A binder for the Bacillales DNA mismatch repair protein MutT has to cover a chemically mixed site of strands and loops, where hydrophobic side chains sit among acidic and basic ones. Burying the former is favorable, but burying a charge without a partner is costly. All structures here are models, and every verdict on binding is a prediction from the modeled interface, not a measurement.

Target sequence: MEGNFLEKKSRQVARAIISSNGKILIAQLVGAHSFLPGGGVEMGEGVQMALLREIKEELGVTNCEVRRFIGVVENCFVNDESIMIHEVNYLFEVSSNELISNFQPNSFEPHLIFNWIDATVESFKKHNVLPLLLSEIIPDFFLVKNSIWLTNMR

Starting binder, a helical minibinder of 88 residues: MARTPEEREKLRLMRRLIGEFYGDEFDSLDALLQLLAMPEDEVRKLYRALQPGLGDDEFEASWRRFLEWYRKVKRVVEEFMAEERAAQ

Predicted structure:
């Protein structure tokens, strides 16, 4: 019975930690949750290329630099359609001189809003930033020297 | 959250339609449906509160683009529901 009656999907998602002056850029689906900028990796597409493509599509920024690989966040959940989603998020530190906390970025996708929020557990919780596991690294992400592996599949 | 097989299939088709236009990040179909059911003046208030850093002119331009998206998605959902009636 367990697991055999649920439709299951896996997906790979590229995510960017973009920081400026102690703040991190988040995207928000209007009326729903927030997430780090980025999106799904397409079949045959490299993960870093997917990340740069999504940033261009969402923010119109083409001069981003992928600074380093931070780690992986494994997130498994059952969605509103009763589908088990096994999501692997690849986290990268990304920068651009067009993305600084002085200005709210223009969203190129009308259903998304972008905001700079404090790099704190409290702020991520307030803005419902998913996956929730991200709060384990946010206060100290710039201090982490080795790649990390976060998971809710223990 | 025990949905019937028919309800699950309907939700999957609707999510696929919406995702085709706007990406795969809409895992909360119920949240979208609640947004689409709100009166537009309440949606505007929500939308304004989410963008405290925009001046009035910038907000109006952003609102216009969002409202076009909102109305298009609402029509897609309504057409899907009408097709469901025709298909059983």
């Amino acid at each position: 019975m367990e697991g055999n009656f649920l439709e299951k999907k896996s997906r790979q998602v590229a995510r960017a930690i973009i920081s400026s002056n102690g703040k991190i850029l988040i995207a928000q689906l209007v009326g729903a949750h927030s997430f780090l900028p980025g999106g799904g990796v397409e079949m045959g597409e490299g993960v870093q290329m997917a990340l740069l493509r999504e940033i261009k599509e969402e923010l119109g920024v083409t001069n981003c630099e992928v600074r380093r690989f931070i780690g992986v966040v494994e997130n498994c959940f059952v969605n509103d359609e009763s589908i088990m989603i096994h999501e692997v998020n690849y986290l990268f530190e990304v920068s651009s001189n067009e993305l600084i906390s002085n200005f709210q970025p223009n969203s190129f996708e009308p259903h998304l809003i972008f905001n700079w929020i404090d790099a704190t557990v409290e702020s991520f919780k307030k803005h419902n930033v998913l996956p929730l596991l991200l709060s384990e690294i946010i206060p100290d992400f710039f201090l982490v020297k080795n790649s990390i592996w976060l998971t809710n599949m223990r | 959250m025990a949905r019937t097989p028919e309800e699950r299939e309907k939700l999957r088709l609707m999510r696929r339609l919406i995702g085709e236009f706007y990406g795969d990040e809409f895992d909360s179909l119920d949240a979208l449906l609640q947004l689409l059911a709100m009166p537009e003046d309440e949606v505007r208030k929500l939308y304004r509160a989410l963008q405290p850093g925009l001046g009035d002119d910038e907000f109006e331009a952003s609102w216009r683009r969002f409202l076009e998206w909102y109305r298009k998605v609402k029509r897609v959902v309504e057409e899907f529901m009408a097709e469901e009636r025709a298909a059983q």

Step 1 applies R15I, L50F and R65Y to the starting binder, and computed binding goes down. In helix 1, binder R15 forms a salt bridge with target E81, which isoleucine cannot replace. F50 in helix 3 keeps leucine's contacts with target Q28, I113 and N115, while Y65 in helix 4 trades a hydrogen bond to the target's S107 backbone for one to F108. The lost charge pair is a plausible cause, though it is not isolated. The start remains the running best.

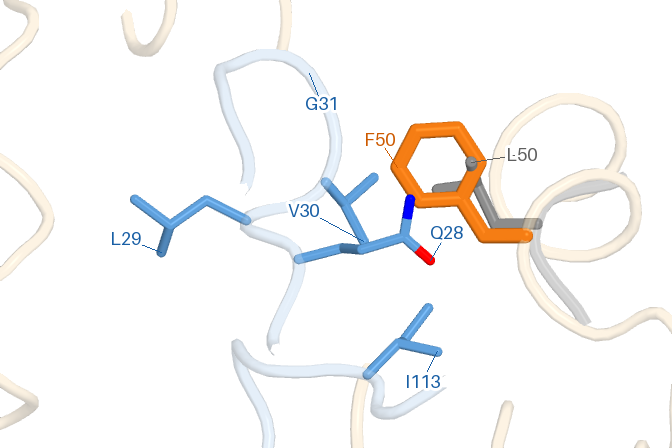
L50F near target Q28, V30 and I113, with the old side chain gray, the new one orange and target residues blue. These views use one predicted model apiece and draw its polar contacts as dashes; the description keeps to bonds found in a majority of the models.

Step 2 tries R3Q, R15N, Y22R and A31R, and the variant is far less likely to bind, by the model. It has no reliable pose to inspect. The substitutions remove the arginine paired with target E81 and the helix 1 tyrosine resting on target H111, and either loss could matter.

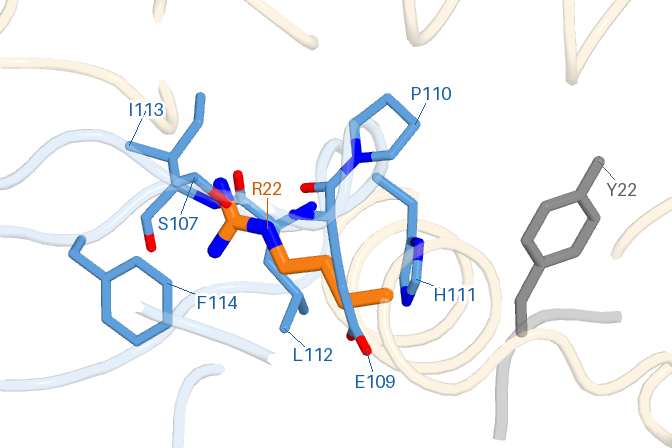
Y22R laid onto the earlier pose, near target E109, P110 and H111.

With L11K, Y22P, D27Q and G53P in step 3, predicted affinity falls sharply. Again the model cannot place the binder with confidence. Proline at 22 removes the ring against target H111 and probably distorts helix 1, while proline at 53 restricts a loop glycine. Neither can be singled out.

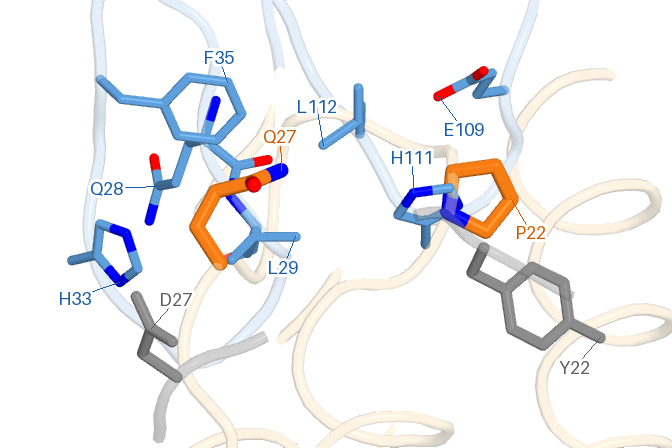
D27Q and Y22P laid onto the earlier pose, near target H33, F35 and H111.

Step 4 combines D27Q, L50Q and S62R, and computed binding goes up. Loop residue Q27 gives up aspartate's salt bridge with target R11 but stays against F77. Q50 leaves target Q28, keeps I113 and N115, and adds a hydrogen bond to the G31 backbone. In helix 4, where serine makes no lasting contact, R62 reaches the target's Q104 and P105 backbone and lies against N106. Arginine's length and hydrogen bond donors plausibly suit this loop's carbonyls. All three substitutions enter the running best.

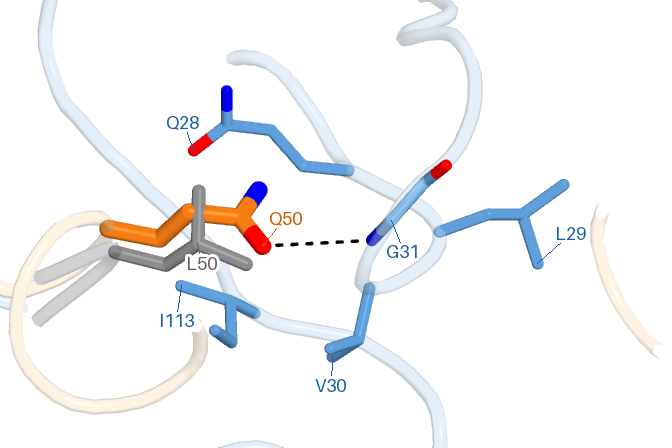
L50Q beside target Q28, G31 and I113.

Step 5 brings F21Y, S28D and Y47L, giving what is expected to be a weaker binder. Binder S28 donates a hydrogen bond to target D80, whereas aspartate only grazes it and may be repelled. L47 still touches target V30 and I113, with a smaller side chain, and position 21 stays marginal to target H111. Binder R62 also shifts from target Q104 and N106 toward P110. None of these substitutions is kept.

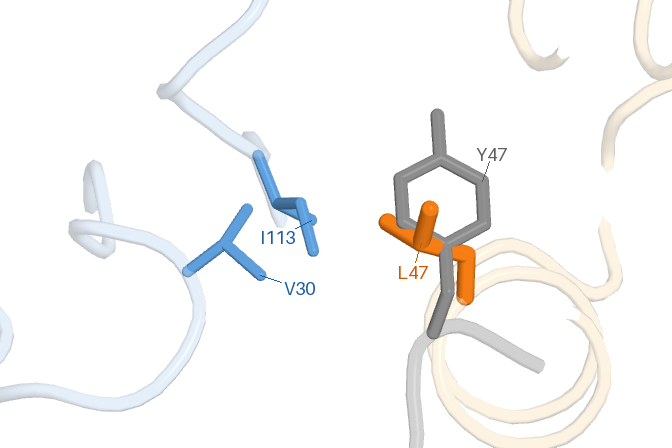
Y47L against target V30 and I113.

In step 6, A31Q and W69F make predicted affinity rise. Position 31 in helix 2 rests on target A32 before and after, and phenylalanine in helix 4 covers target P110 and H111 as tryptophan does. Elsewhere, binder Q27 gains target H33 and binder L46 gains target G31, while binder F26 loses its packing on target L29. A small resettling may be responsible, but the contacts offer no clear explanation. This becomes the running best.

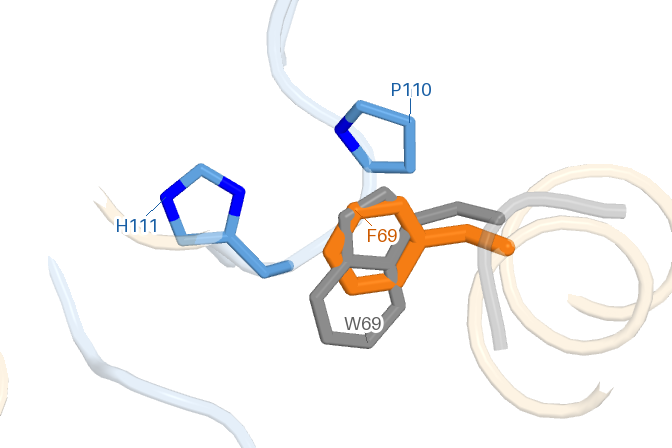
W69F against target P110 and H111.

Step 7, with R3F, R12N, Q31K and Q50Y, is far inferior by the score. No dependable complex emerges. Binder R12 loses the length and charge that suit target E81, and a rigid ring replaces the glutamine bonded to the target's G31 backbone. Crowding at 50 is possible, although phenylalanine there still gives a pose in step 1.

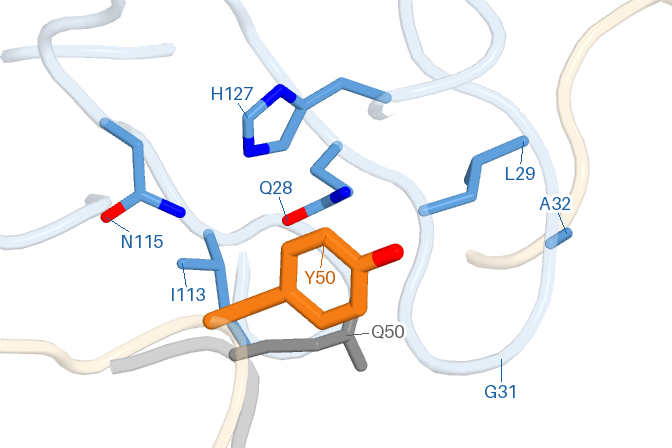
Q50Y laid onto the earlier pose, near target G31, I113 and N115.

Step 8 introduces A2E, R8I, R12K and L32I, and the result is expected to be a stronger binder. I8 lies against target E81, where the running best's arginine has no stable contact. K12 keeps arginine's packing on E81, adds target I83 and forms a salt bridge with target E7. E2 stays clear of the target, and I32 only brushes target A32. Binder R3 and S28 also gain hydrogen bonds to target D80. A closer fit around this acidic patch likely helps, and all four substitutions carry forward.

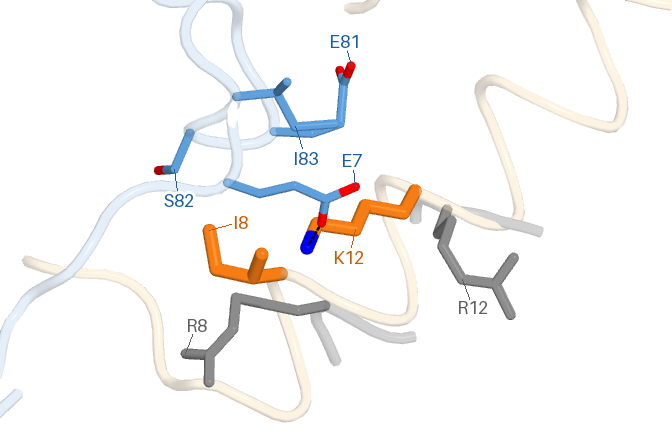
R12K and R8I beside target E7, E81 and I83.

For Y22K, D30E and R65K in step 9, computed binding goes down steeply. The pose shifts, and K22 pairs with target E109 in place of tyrosine's packing on target L29 and H111. E30 loses the backbone hydrogen bond to target D80 but remains near its negative charge. K65 loses arginine's bonds to the target's S107 and F108 backbone. The new salt bridge apparently cannot make up for these losses.

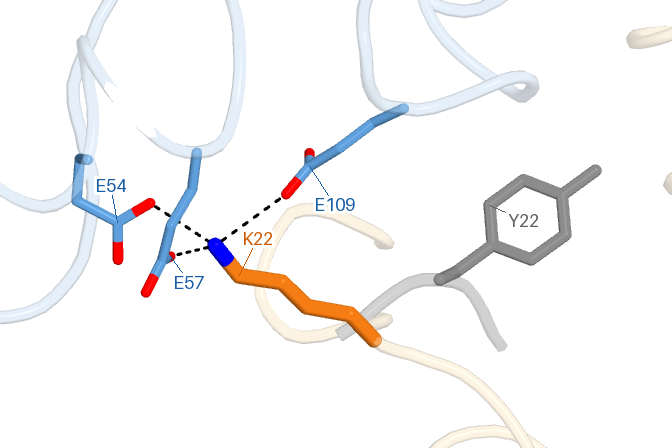
Y22K with the old binder laid onto the new pose, near target E54, E57 and E109.

Step 10 tests K12R, R15N, L35V and Q51M, and predicted affinity falls a long way. Positions 12 and 15 both let go of the target, giving up salt bridges to E7 and E81. Arginine at 12 does make contact in earlier designs, so its detachment may reflect the neighboring changes. V35 in helix 2 touches target G31 instead of V30, and loop residue M51 adds target Q104 while keeping I113. Hydrogen bonds to target D80 also disappear, suggesting that this whole edge loosens.

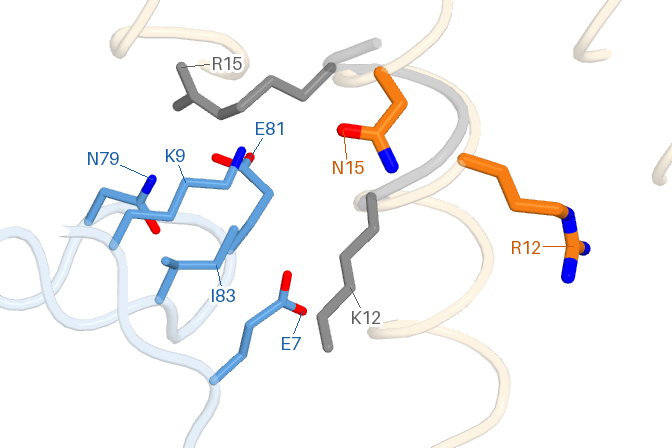
K12R and R15N near target E7, E81 and I83.

Step 11 makes I8N, F26E, Q50W and F66I, leaving the design much less likely to bind, by the model. No trustworthy pose results. Binder F66 normally lies against target V30 and H111, and isoleucine may not span them. Tryptophan at 50 could be too bulky beside target G31, and E26 puts a charge where a ring sat. These remain guesses.

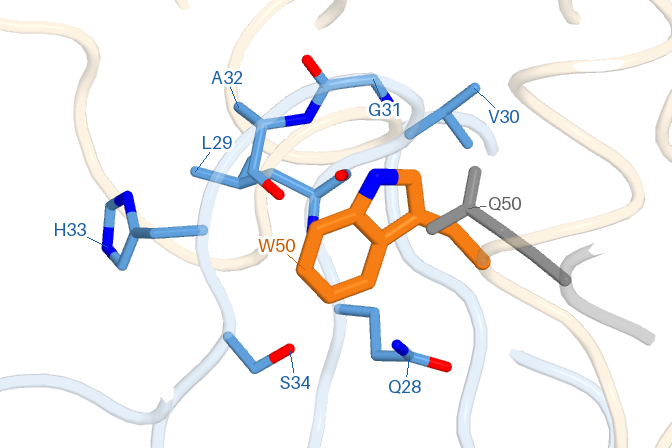
Q50W laid onto the earlier pose, near target V30, G31 and A32.

Step 12 applies Q27D and Q50L, and computed binding stays about level. D27 regains the salt bridge to target R11, but sits near the like charge of target E87, and binder E25 loses its own pairing with R11. L50 swaps the hydrogen bond to target G31 for packing on V30. Since this reverses two of step 4's substitutions at little cost, R62 may explain that gain, though the background has changed. The running best keeps both glutamines.

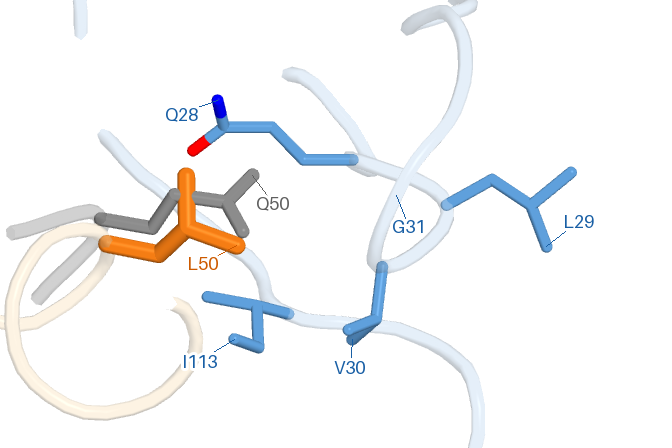
Q50L beside target V30, G31 and I113.

In step 13, D30E and A49S leave predicted affinity essentially unchanged. E30 in helix 2 keeps the backbone hydrogen bond to target D80 and eases away from its charge. However, binder I8 and S28 lose their contacts with target E81 and D80, perhaps offsetting that relief. Position 49 makes no lasting contact either way. The running best stands.

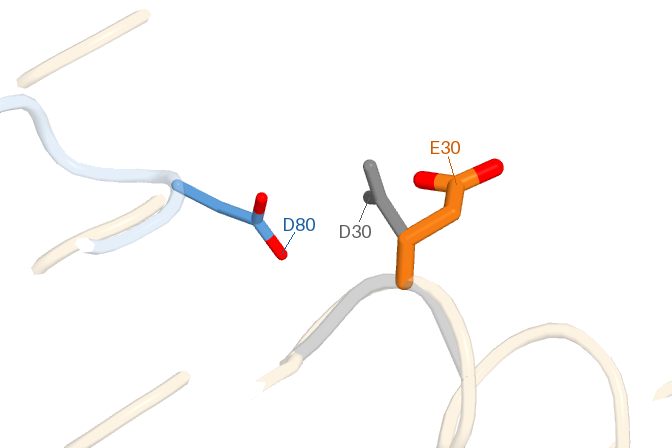
D30E next to target D80.

Step 14 pairs K10R with D30E and is roughly equal by the score. Position 10 in helix 1 stays off the target, and E30 makes the same trade around target D80. Neither is adopted, but the repeat suggests that step 9's drop owes more to Y22K or R65K than to D30E.

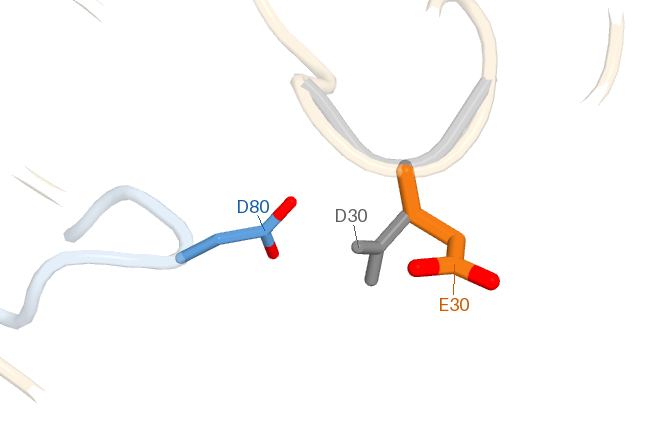
D30E alongside target D80.

With Q27I, Q31S and L54M in step 15, computed binding goes down. Binder Q27 lies against target H33, F77 and L130, whereas the shorter, branched isoleucine settles on target L29 and A32. S31 loosens the contact with A32, and position 54 only skims target Q104 before and after. Binder K12 also loses its salt bridge to target E7. Added hydrophobicity at 27 seems a poor substitute for reaching that patch, and the variant is dropped.

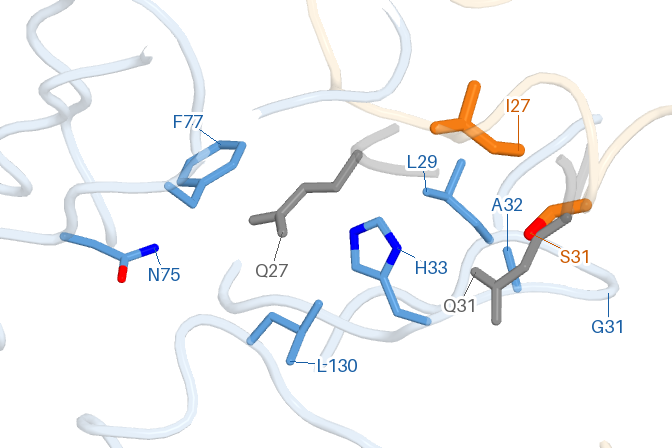
Q27I and Q31S near target L29, A32, H33, F77 and L130.

Step 16 tries T4S and F26I, and the design is about as likely to bind, by the model. Both are loop positions: 4 has no stable target contact, and 26 only grazes target L29 and H33 with either side chain. Such light involvement probably explains the tolerance. The running best is unchanged.

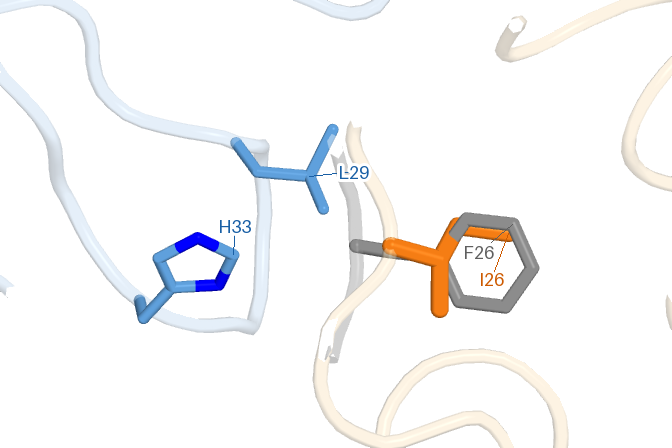
F26I near target L29 and H33.

The overall best is the design from step 8, predicted to bind far better than the start, with a confidently modeled interface. It carries A2E, R8I, R12K, D27Q, A31Q, L32I, L50Q, S62R and W69F.

Final sequence: MERTPEEIEKLKLMRRLIGEFYGDEFQSLDQILQLLAMPEDEVRKLYRAQQPGLGDDEFEARWRRFLEFYRKVKRVVEEFMAEERAAQ

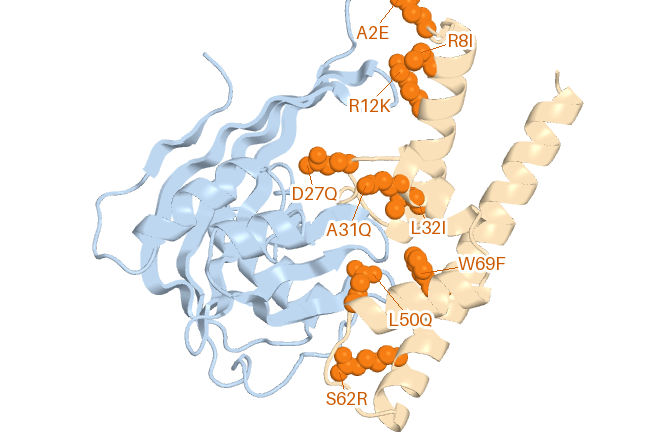
The final complex, with the target pale blue, the binder pale orange and side chains that differ from the start as orange spheres.

Since the substitutions come in groups, advice on single positions is inference. At the target's acidic edge, the predictions favor binder K12 and R15 facing E7 and E81, with I8 packing alongside and S28 donating a hydrogen bond to D80. Binder D24 and E25 supply the opposite charge for target R11, and E25 also pairs with target R15. Position 27 suits glutamine or aspartate against target H33 and F77.

Across target V30, P110, H111 and I113, the predictions favor aromatic rings at binder 22, 47, 66 and 69, leucine at 35, and glutamine or leucine at 50. Arginines at 62 and 65 suit the backbone of the target loop from Q104 to F108. Designs fare worse in the model when they lose R15 or Y22, put an acid at 28, or place a ring at 50, so those are the changes to avoid.